The target is a bacterial cupin domain protein, with the sequence: MRKLIFAVCFALLLSTNAWAADTHGLSVDVLSKTGVSWDGRSLPEYGSGKPEVTILKIRIPAGSELPLHKHSVINAGVLLSGELTVITEDNKILHLKPGESIVEVVNTWHYGKNEGNTPAEIIVFYAGVPGMPITAYKPSSTRNPVSQGAAGAEPGGR

The starting design is an 80-residue minibinder, with the sequence: MDLEFYEGLNKKNGPKDLSIVYDALHDLFYIYSPLGDKDYENLYKKLVEIVKEEENAEVIDEYEDDDRNKIFVFLKPKKQ

Predicted starting complex, target first:
């Protein structure tokens, strides 16, 4: 038994040093450990009720933009590929690269855009309860002064 | 729902500046387009009608975002 294990290990060493290094490389990286969202706001307390975890894989084509929206529950994700920019309505900005995590804003209007030239893919986890919407789009009544109001006047055009 | 059909429309009609997006979480489409260009205006309105027909959908909201130079149109397939 010992001799056969040695022969198998020898065959593995003949494969690649990179594979052997991978087996030596068991590690734990802390991507996020926080009580605040990426913009510095405090996360809400956990609610009561039966849990319903939602995991989404979101594909965002190159150059595409999301509408303003907000989440009512704690949510976090990891960008798998591409690039993604997240912007809050008060203009705080986060740029994500592959392998980076986001602890997303809660109850704050924000949007995302892919300013890259390849698709962005992100996995997002939402800690919700059954029947509770986890995302809401900003209503049209908000085509209001915020989008026009940088100088306080209506821009009148494009 | 044929997502490949919509991806084909996105590649054909307007790459990154105009798109049809299906949000499976809300069972909802949105279309966005630049403001201030008649060709884009004609195109996104045509795409709105395509989604209405293909999905038996109705427009439930739309807004112009001047800071981003975009219009967003939201469509809901008819179901509960």
């Amino acid at each position: 038994m010992r001799k056969l294990i040695f022969a198998v290990c020898f065959a593995l060493l003949l494969s690649t040093n990179a594979w052997a290094a991978d087996t030596h490389g068991l590690s734990v990286d802390v991507l996020s450990k926080t009580g605040v969202s990426w913009d510095g706001r405090s996360l809400p307390e956990y609610g009561s009720g039966k849990p319903e975890v939602t995991i989404l894989k979101i594909r965002i084509p190159a150059g595409s933009e999301l509408p303003l929206h907000k989440h009512s529950v704690i949510n976090a994700g990891v960008l798998l590929s591409g690039e993604l920019t997240v912007i809050t309505e008060d203009n705080k900005i986060l740029h994500l690269k592959p392998g980076e995590s986001i602890v997303e804003v809660v109850n704050t209007w924000h949007y995302g855009k892919n300013e890259g030239n390849t698709p962005a893919e992100i996995i997002v986890f939402y800690a919700g309860v059954p029947g509770m919407p986890i995302t809401a789009y900003k209503p049209s009544s908000t085509r209001n002064p915020v989008s026009q109001g940088a100088a306080g006047a209506e821009p009148g055009g494009r | 729902m044929d997502l490949e059909f919509y991806e084909g429309l996105n590649k054909k009609n307007g790459p990154k500046d105009l798109s049809i997006v299906y949000d499976a979480l809300h069972d909802l489409f949105y279309i966005y387009s630049p403001l201030g260009d008649k060709d884009y205006e004609n195109l996104y309105k045509k795409l709105v009608e395509i989604v209405k027909e293909e999905e038996n959908a109705e427009v439930i909201d739309e807004y112009e975002d001047d800071d981003r130079n975009k219009i967003f149109v939201f469509l809901k397939p008819k179901k509960q």

The site is formed mostly by two stretches of the target, the loop from Ala62 to Leu68 and the segment from Ile134 to Arg143. Together they offer nonpolar surfaces at Pro67 and Tyr137, a negative charge at Glu65, and backbone groups available for hydrogen bonding. The binder meets them with four strands and their adjoining loops. All structures and binding outcomes described here are computed, not measured.

Each mutant is built on, and compared with, the best design so far, called the reference. Mutations are always in the binder, and target residues are identified as such.

## Mutant 1: positions 61 and 68

With Asp61 to Glu and Arg68 to Val, predicted recognition of the target is far poorer. In the reference, Asp61 hydrogen-bonds to target Ser140, including its backbone. Arg68 forms a salt bridge with target Glu65, hydrogen-bonds to the backbone of target Leu66 and rests against target Tyr111. Valine can supply neither polar interaction, and glutamate's extra methylene may misplace the carboxylate. The mutant has no reliably modelled pose, and the starting design remains the reference.

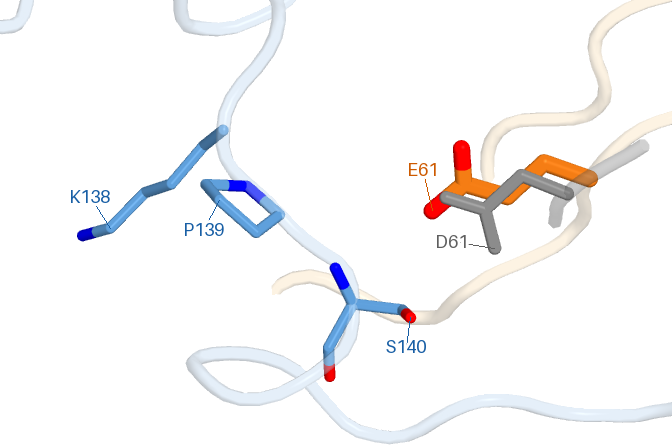
Asp61 to Glu beside target Lys138, Pro139 and Ser140, with the old side chain in gray, the new one in orange and target residues in blue. Here and below, any dashes link polar atoms that lie close in one sampled model; the discussion ignores those that don't recur across predictions.

## Mutant 2: positions 15, 66 and 70

Predicted affinity following Pro15 to Ser, Asp66 to Tyr and Lys70 to Tyr turns out higher. Tyr70 still lies against target Glu65 but gives up the lysine's salt bridge, so that charge pair appears dispensable. Position 15 has no persistent contact before or after, and Tyr66 has none where Asp66 grazed target Ser147. The binder shifts on the target, but the contacts do not explain the gain. All three mutations are carried forward.

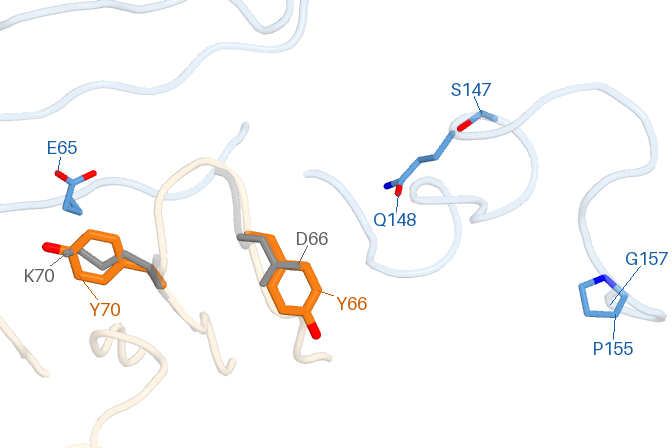
Lys70 to Tyr and Asp66 to Tyr, with target residues including Glu65, Ser147 and Gln148.

## Mutant 3: positions 16, 28 and 70

Mutating Lys16 to Ser, Leu28 to Val and Tyr70 to Ile raises the computed affinity. Ser16 sits against target Gly63, whereas the lysine touched target Ala62 and hydrogen-bonded to target Asn117. Val28 gives up the leucine's packing on target Tyr137, and Ile70 stays against target Glu65.

Elsewhere, binder Tyr32 loses its packing on target Glu65, while binder Tyr63 gains contact with target Leu68, Lys138 and Pro139. The smaller side chains may let this aromatic ring settle more fully, although no single mutation can be credited. This mutant becomes the reference.

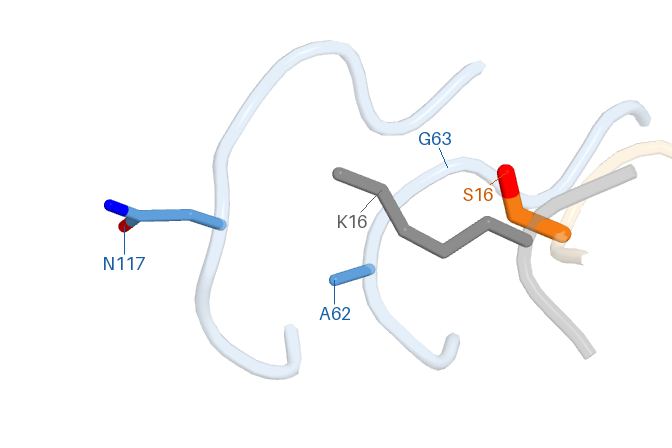
Lys16 to Ser near target Ala62, Gly63 and Asn117.

## Mutant 4: positions 26 and 64

His26 to Lys and Glu64 to Leu presumably make the binder far inferior to the reference in predicted binding. His26 hydrogen-bonds to the backbone of target Thr135, an interaction for which a long, flexible lysine may be poorly placed. Glu64 bonds to target Arg143 through its own backbone, which leucine could also do, though it removes a negative charge near the arginine. No dependable pose emerges to distinguish these possibilities, and both mutations are dropped.

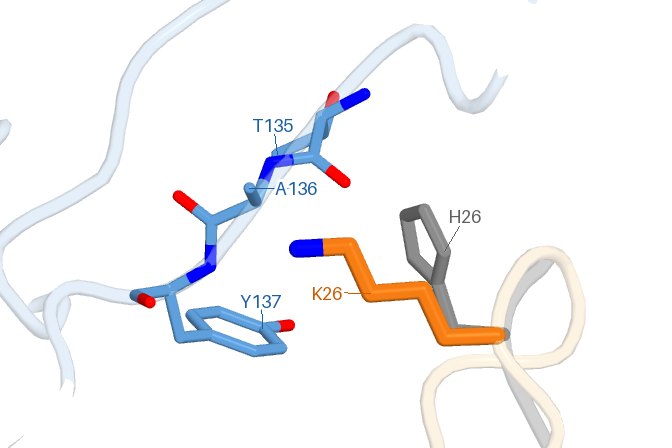
His26 to Lys, overlaid on the reference pose, beside target Thr135, Ala136 and Tyr137.

## Mutant 5: positions 63, 64 and 74

Should the binder carry Tyr63 to Trp, Glu64 to Asp and Phe74 to Trp, its affinity is expected to fall sharply. Tyr63 fits against target Leu68 and Lys138 through Ser140, while Phe74 covers target Pro67 and Tyr137. Tryptophan keeps both positions aromatic but may be too large for them, and Asp64 keeps the charge on a shorter side chain. The modelled placement becomes uncertain, and the reference stands.

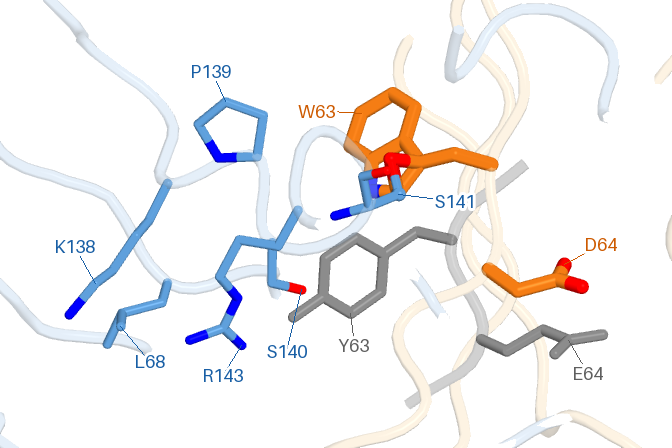
Tyr63 to Trp and Glu64 to Asp, with target residues including Leu68, Pro139, Ser140 and Arg143.

## Mutant 6: positions 25, 65 and 68

In the mutant with Leu25 to Glu, Asp65 to Met and Arg68 to Tyr, modelled recognition is much weaker. Leu25 makes a hydrophobic contact with target Ile134, an unfavorable neighbor for a carboxylate. Tyrosine cannot reproduce the salt bridge from Arg68 to target Glu65, while Asp65 only brushes target Leu68 and has less to lose. With no credible pose, these explanations remain inferences, and nothing is retained.

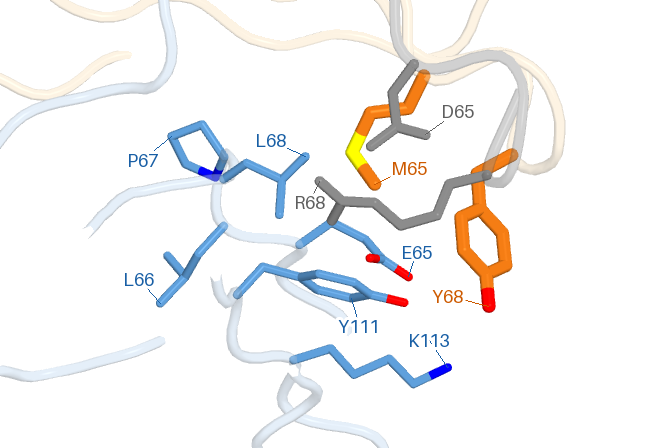
Arg68 to Tyr and Asp65 to Met, overlaid on the reference pose, with target residues including Glu65, Leu68 and Tyr111.

## Mutant 7: positions 16, 32 and 68

After Ser16 to Leu, Tyr32 to Met and Arg68 to Tyr, computed affinity is much lower. In the reference, Ser16 contacts target Gly63, and Tyr32 only skims target Gly63 through Glu65. The mutation shared with mutant 6 is Arg68 to Tyr, which casts suspicion on the loss of the arginine's polar interactions without isolating it. The binder again lacks a well-defined pose, and the reference is unchanged.

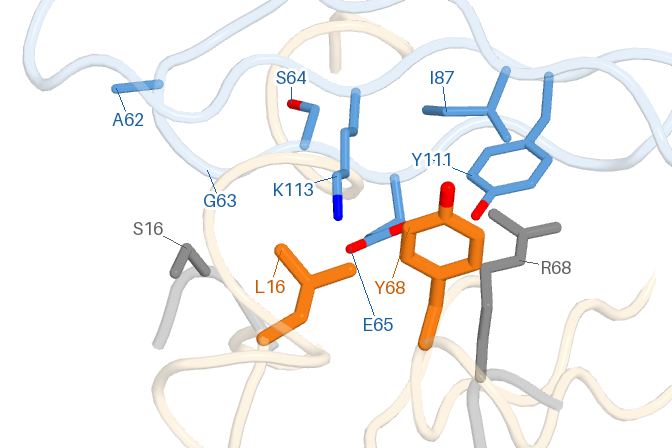
Arg68 to Tyr and Ser16 to Leu, overlaid on the reference pose, with target residues including Gly63, Glu65 and Tyr111.

## Mutant 8: positions 16, 61 and 68

The combination of Ser16 to Val, Asp61 to Leu and Arg68 to Lys greatly lowers predicted affinity. Leucine's side chain cannot accept hydrogen bonds from target Ser140. Lysine keeps the positive charge but lacks the broad guanidinium group that probably lets Arg68 engage target Glu65, Leu66 and Tyr111 together. Valine also adds a branched side chain beside target Gly63. No reliable complex is obtained, and the mutations are discarded.

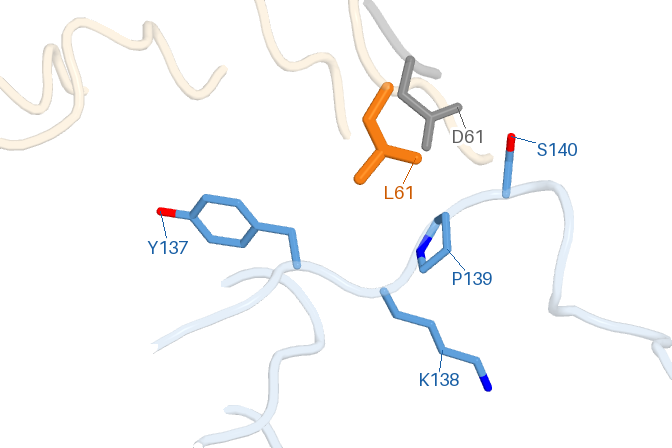
Asp61 to Leu, overlaid on the reference pose, beside target Tyr137 through Ser140.

## Mutant 9: positions 16 and 26

For binding the target, Ser16 to His and His26 to Asn are predicted to make the binder superior to the reference. His16 reaches target Ala62 as well as Gly63, covering more of the loop than serine does. Asn26 loses the histidine's packing on target Thr135 but keeps the hydrogen bond to its backbone. An amide can donate that bond much as an imidazole does, which suggests that a compact donor is enough here. Either mutation may account for the gain, and both enter the new reference.

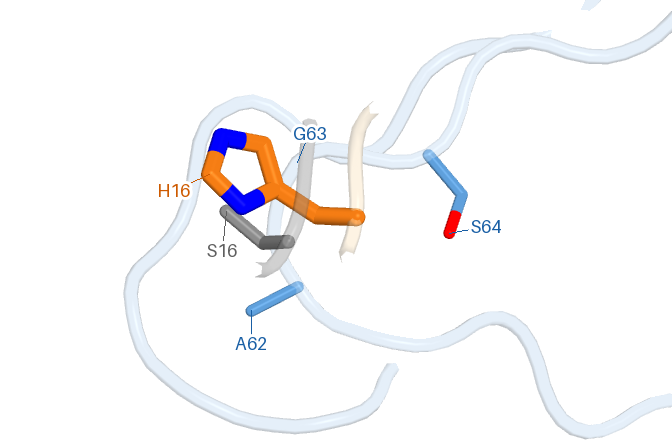
Ser16 to His beside target Ala62, Gly63 and Ser64.

## Mutant 10: positions 30, 63 and 65

If the binder carries Tyr30 to Val, Tyr63 to Met and Asp65 to Arg, its computed affinity drops steeply. Valine is probably too short to span target Pro67 and Tyr137 as Tyr30 does. Methionine lacks the flat face that Tyr63 presents to target Leu68, Lys138 through Ser140, and Arg143. Arg65 reverses a charge at a position that only grazes target Leu68. The pose is left unresolved, and the reference is kept.

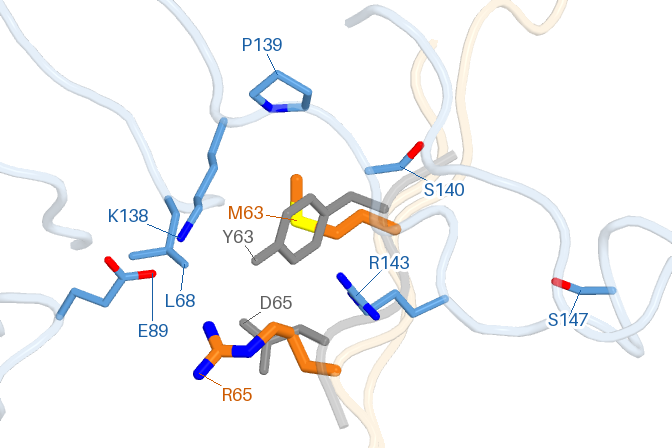
Tyr63 to Met and Asp65 to Arg, with target residues including Leu68, Lys138, Pro139 and Arg143.

## Mutant 11: positions 16, 23 and 61

With His16 to Glu, Asp23 to Met and Asp61 to His, recognition is predicted to be much poorer. Methionine removes the carboxylate that hydrogen-bonds to target Tyr137, and glutamate replaces the ring lying on target Ala62 and Gly63. Histidine can form hydrogen bonds, but perhaps not with the geometry Asp61 offers target Ser140. There is no trustworthy pose, and none of the mutations is kept.

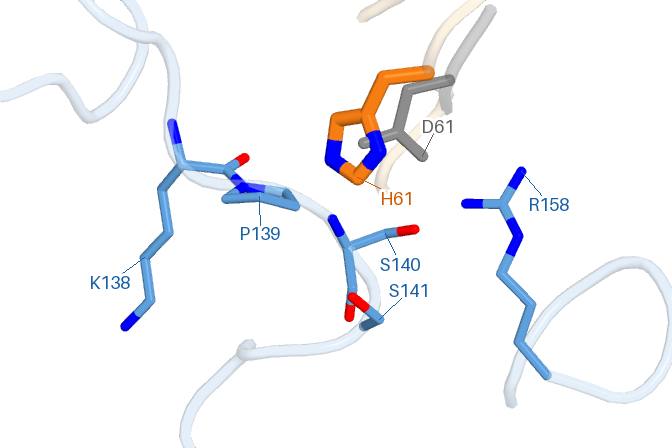
Asp61 to His, overlaid on the reference pose, with target residues including Lys138, Pro139 and Ser140.

## Mutant 12: positions 16 and 70

Modelled affinity following His16 to Phe and Ile70 to Arg turns out far lower. Phe16 preserves the contacts with target Ala62 and Gly63, and Arg70 restores a salt bridge to target Glu65. Binder Tyr30 gains contact with target Leu66, while binder Tyr32 touches target Ser64 and bonds to the backbone of target Glu65.

However, binder Tyr63 loses target Leu68, Lys138 and Pro139. Closer engagement of one loop seems to come at the expense of this packing, and the added salt bridge does not compensate. The reference stays.

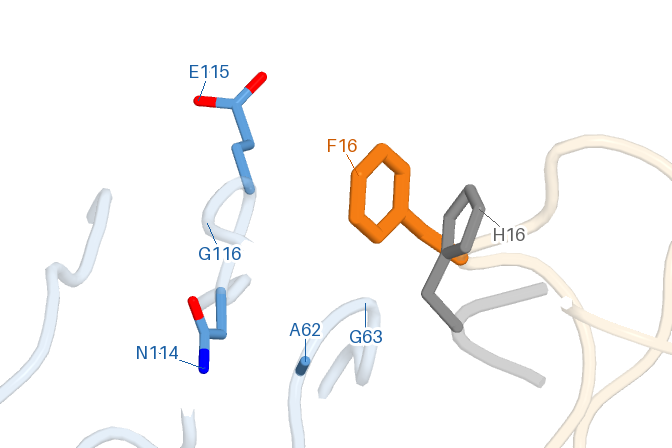
His16 to Phe, with the reference binder overlaid on the new pose, near target residues including Ala62 and Gly63.

## Mutant 13: positions 28, 67 and 74

Introducing Val28 to Trp, Asp67 to Tyr and Phe74 to Leu strongly reduces the expected affinity. Val28 and Asp67 make only glancing contact with target Tyr137 and Val146, respectively, and large rings may not fit in their place. Leu74 remains hydrophobic but loses the aromatic face that covers target Pro67 and Tyr137. No convincing pose results, and the mutant is set aside.

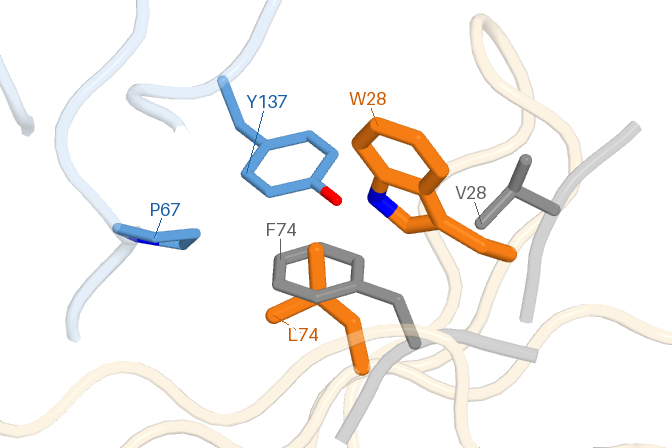
Phe74 to Leu and Val28 to Trp beside target Pro67 and Tyr137.

## Mutant 14: positions 23 and 72

Asp23 to His and Phe72 to Val leave the binder far inferior to the reference in computed binding. Phe72 lies on target Leu66 and Pro67, where the much smaller valine would probably leave a gap. Histidine may also fail to reproduce the hydrogen bond from Asp23 to target Tyr137. The binder cannot be placed with confidence, and neither mutation is carried forward.

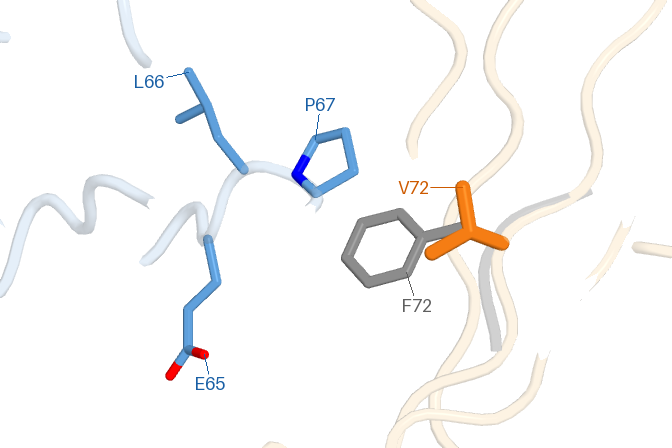
Phe72 to Val, overlaid on the reference pose, beside target Glu65, Leu66 and Pro67.

## Mutant 15: positions 30, 64 and 65

Should the binder carry Tyr30 to His, Glu64 to Lys and Asp65 to Asn, its predicted affinity falls substantially. His30 still contacts target Pro67 and Tyr137, but Lys64 loses the backbone hydrogen bond to target Arg143, possibly through charge repulsion. Asn65 loses a marginal contact with target Leu68.

The pose moves, and binder Tyr32, Glu62 and Arg68 make new interactions with target Glu65, Ser140 and Tyr111, respectively. These apparently do not offset the losses, which include His16 leaving target Gly63 and Tyr63 leaving target Lys138 and Pro139. The reference is retained.

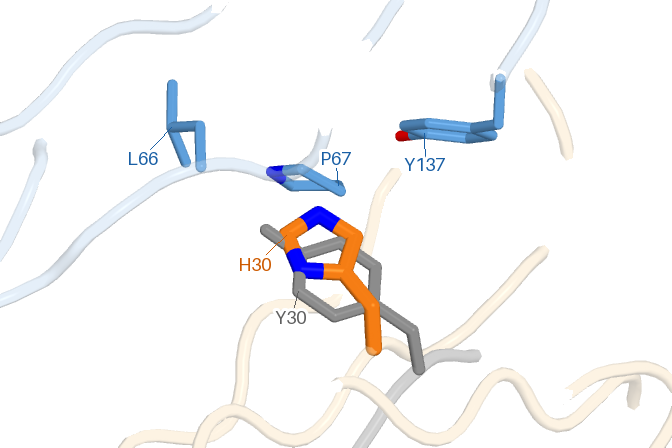
Tyr30 to His beside target Leu66, Pro67 and Tyr137.

## Mutant 16: positions 62 and 64

In the Glu62 to Gln and Glu64 to Thr mutant, computed recognition is far worse. Gln62 grazes target Ser140 just as the glutamate does, while Thr64 keeps only a faint contact with target Arg143 in place of the backbone hydrogen bond. The binder shifts, bringing its Tyr32 onto target Ser64, but His16 again loses target Gly63 and Tyr63 loses target Lys138 and Pro139. The glutamates may help position this strand near the target's positive residues. Both are kept in the reference.

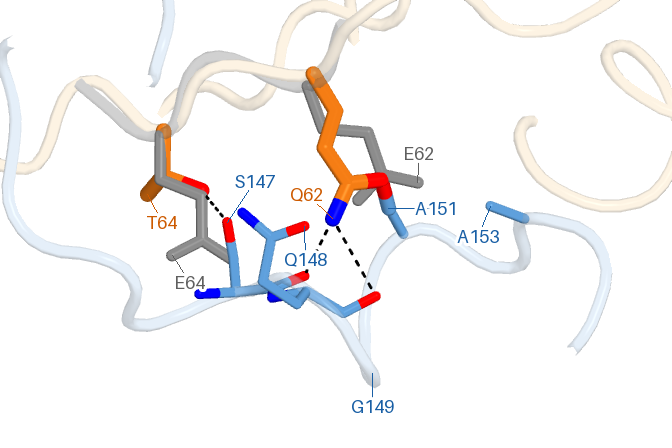
Glu62 to Gln and Glu64 to Thr, with the reference binder overlaid on the new pose, near target residues including Ser147, Gln148 and Gly149.

## Mutant 17: positions 63, 68 and 74

Following Tyr63 to Ser, Arg68 to Leu and Phe74 to Leu, affinity is predicted to be much lower. Serine offers little of the surface that Tyr63 lays against target Lys138, Pro139 and their neighbors. Leu68 cannot pair with target Glu65, and Leu74 removes a ring from target Pro67 and Tyr137. Any of these could explain the absence of a reliable pose, and the reference is unchanged.

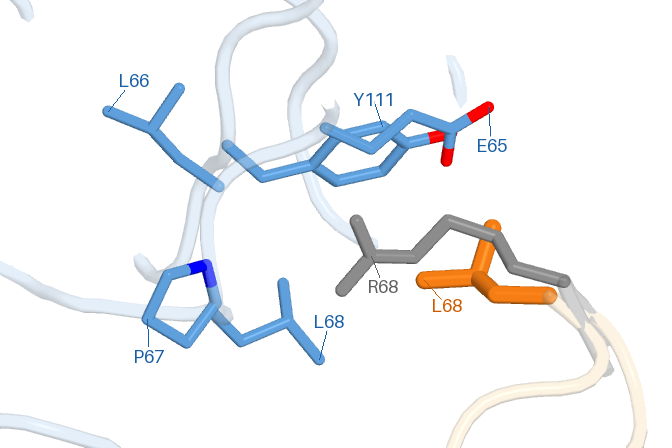
Arg68 to Leu, overlaid on the reference pose, beside target Glu65 through Leu68 and Tyr111.

## Mutant 18: positions 28, 72 and 74

Together, Val28 to Ile, Phe72 to Ser and Phe74 to Gly sharply lower the modelled affinity. Ile28 is a modest enlargement at the edge of target Tyr137. The other mutations strip away the rings covering target Leu66, Pro67 and Tyr137, and glycine may also destabilize the binder's strand. No well-supported pose remains, and the mutations are not adopted.

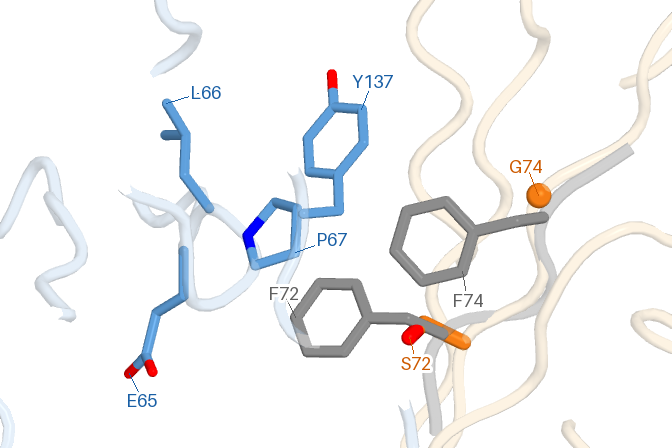
Phe72 to Ser and Phe74 to Gly, overlaid on the reference pose, beside target Glu65, Leu66, Pro67 and Tyr137.

## The final design

The best design overall is mutant 9, with the sequence: MDLEFYEGLNKKNGSHDLSIVYDALNDVFYIYSPLGDKDYENLYKKLVEIVKEEENAEVIDEYEDYDRNIIFVFLKPKKQ

It differs from the start by Pro15 to Ser, Lys16 to His, His26 to Asn, Leu28 to Val, Asp66 to Tyr and Lys70 to Ile. It is predicted to bind far better than the starting design, and its interface is modelled with confidence. In this complex, binder Tyr66 also rests against target Arg143.

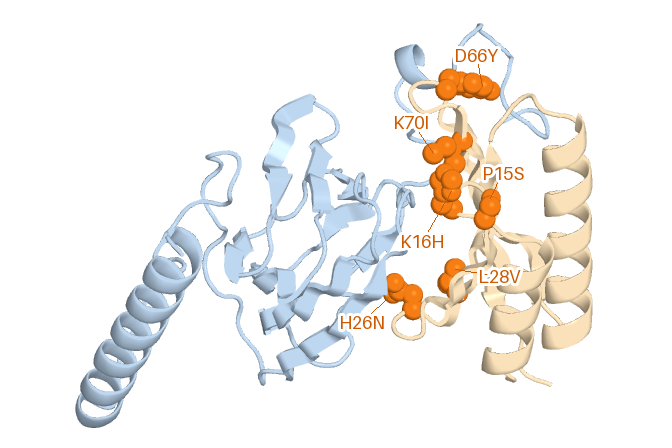
The final complex, with the target in pale blue, the binder in pale orange and side chains that differ from the start as orange spheres.

## What the target asks of a binder

The predictions favor an aromatic center, with binder Tyr30, Phe72 and Phe74 covering target Leu66, Pro67 and Tyr137. They also favor Tyr63 seated against target Lys138 and Pro139, a contact gained in mutant 3 and lost in every poorer mutant whose pose can be read.

Around this center, the favored polar residues are Arg68 for target Glu65 and the Leu66 backbone, Asp61 for target Ser140, Asp23 for target Tyr137 and Glu64 near target Arg143. At the edges, the models prefer a compact hydrogen-bond donor such as Asn26 for target Thr135, hydrophobic Leu25 against target Ile134, His16 on target Ala62 and Gly63, and uncharged Ile70 beside target Glu65.

Because the mutations come in groups, these preferences are inferences about individual positions. Within that limit, the predictions argue against shrinking the central rings or enlarging them to tryptophan, against replacing Arg68, Asp61 or Glu64 even with similar residues, and against gaining a salt bridge at position 70 at the cost of the packing around Tyr63.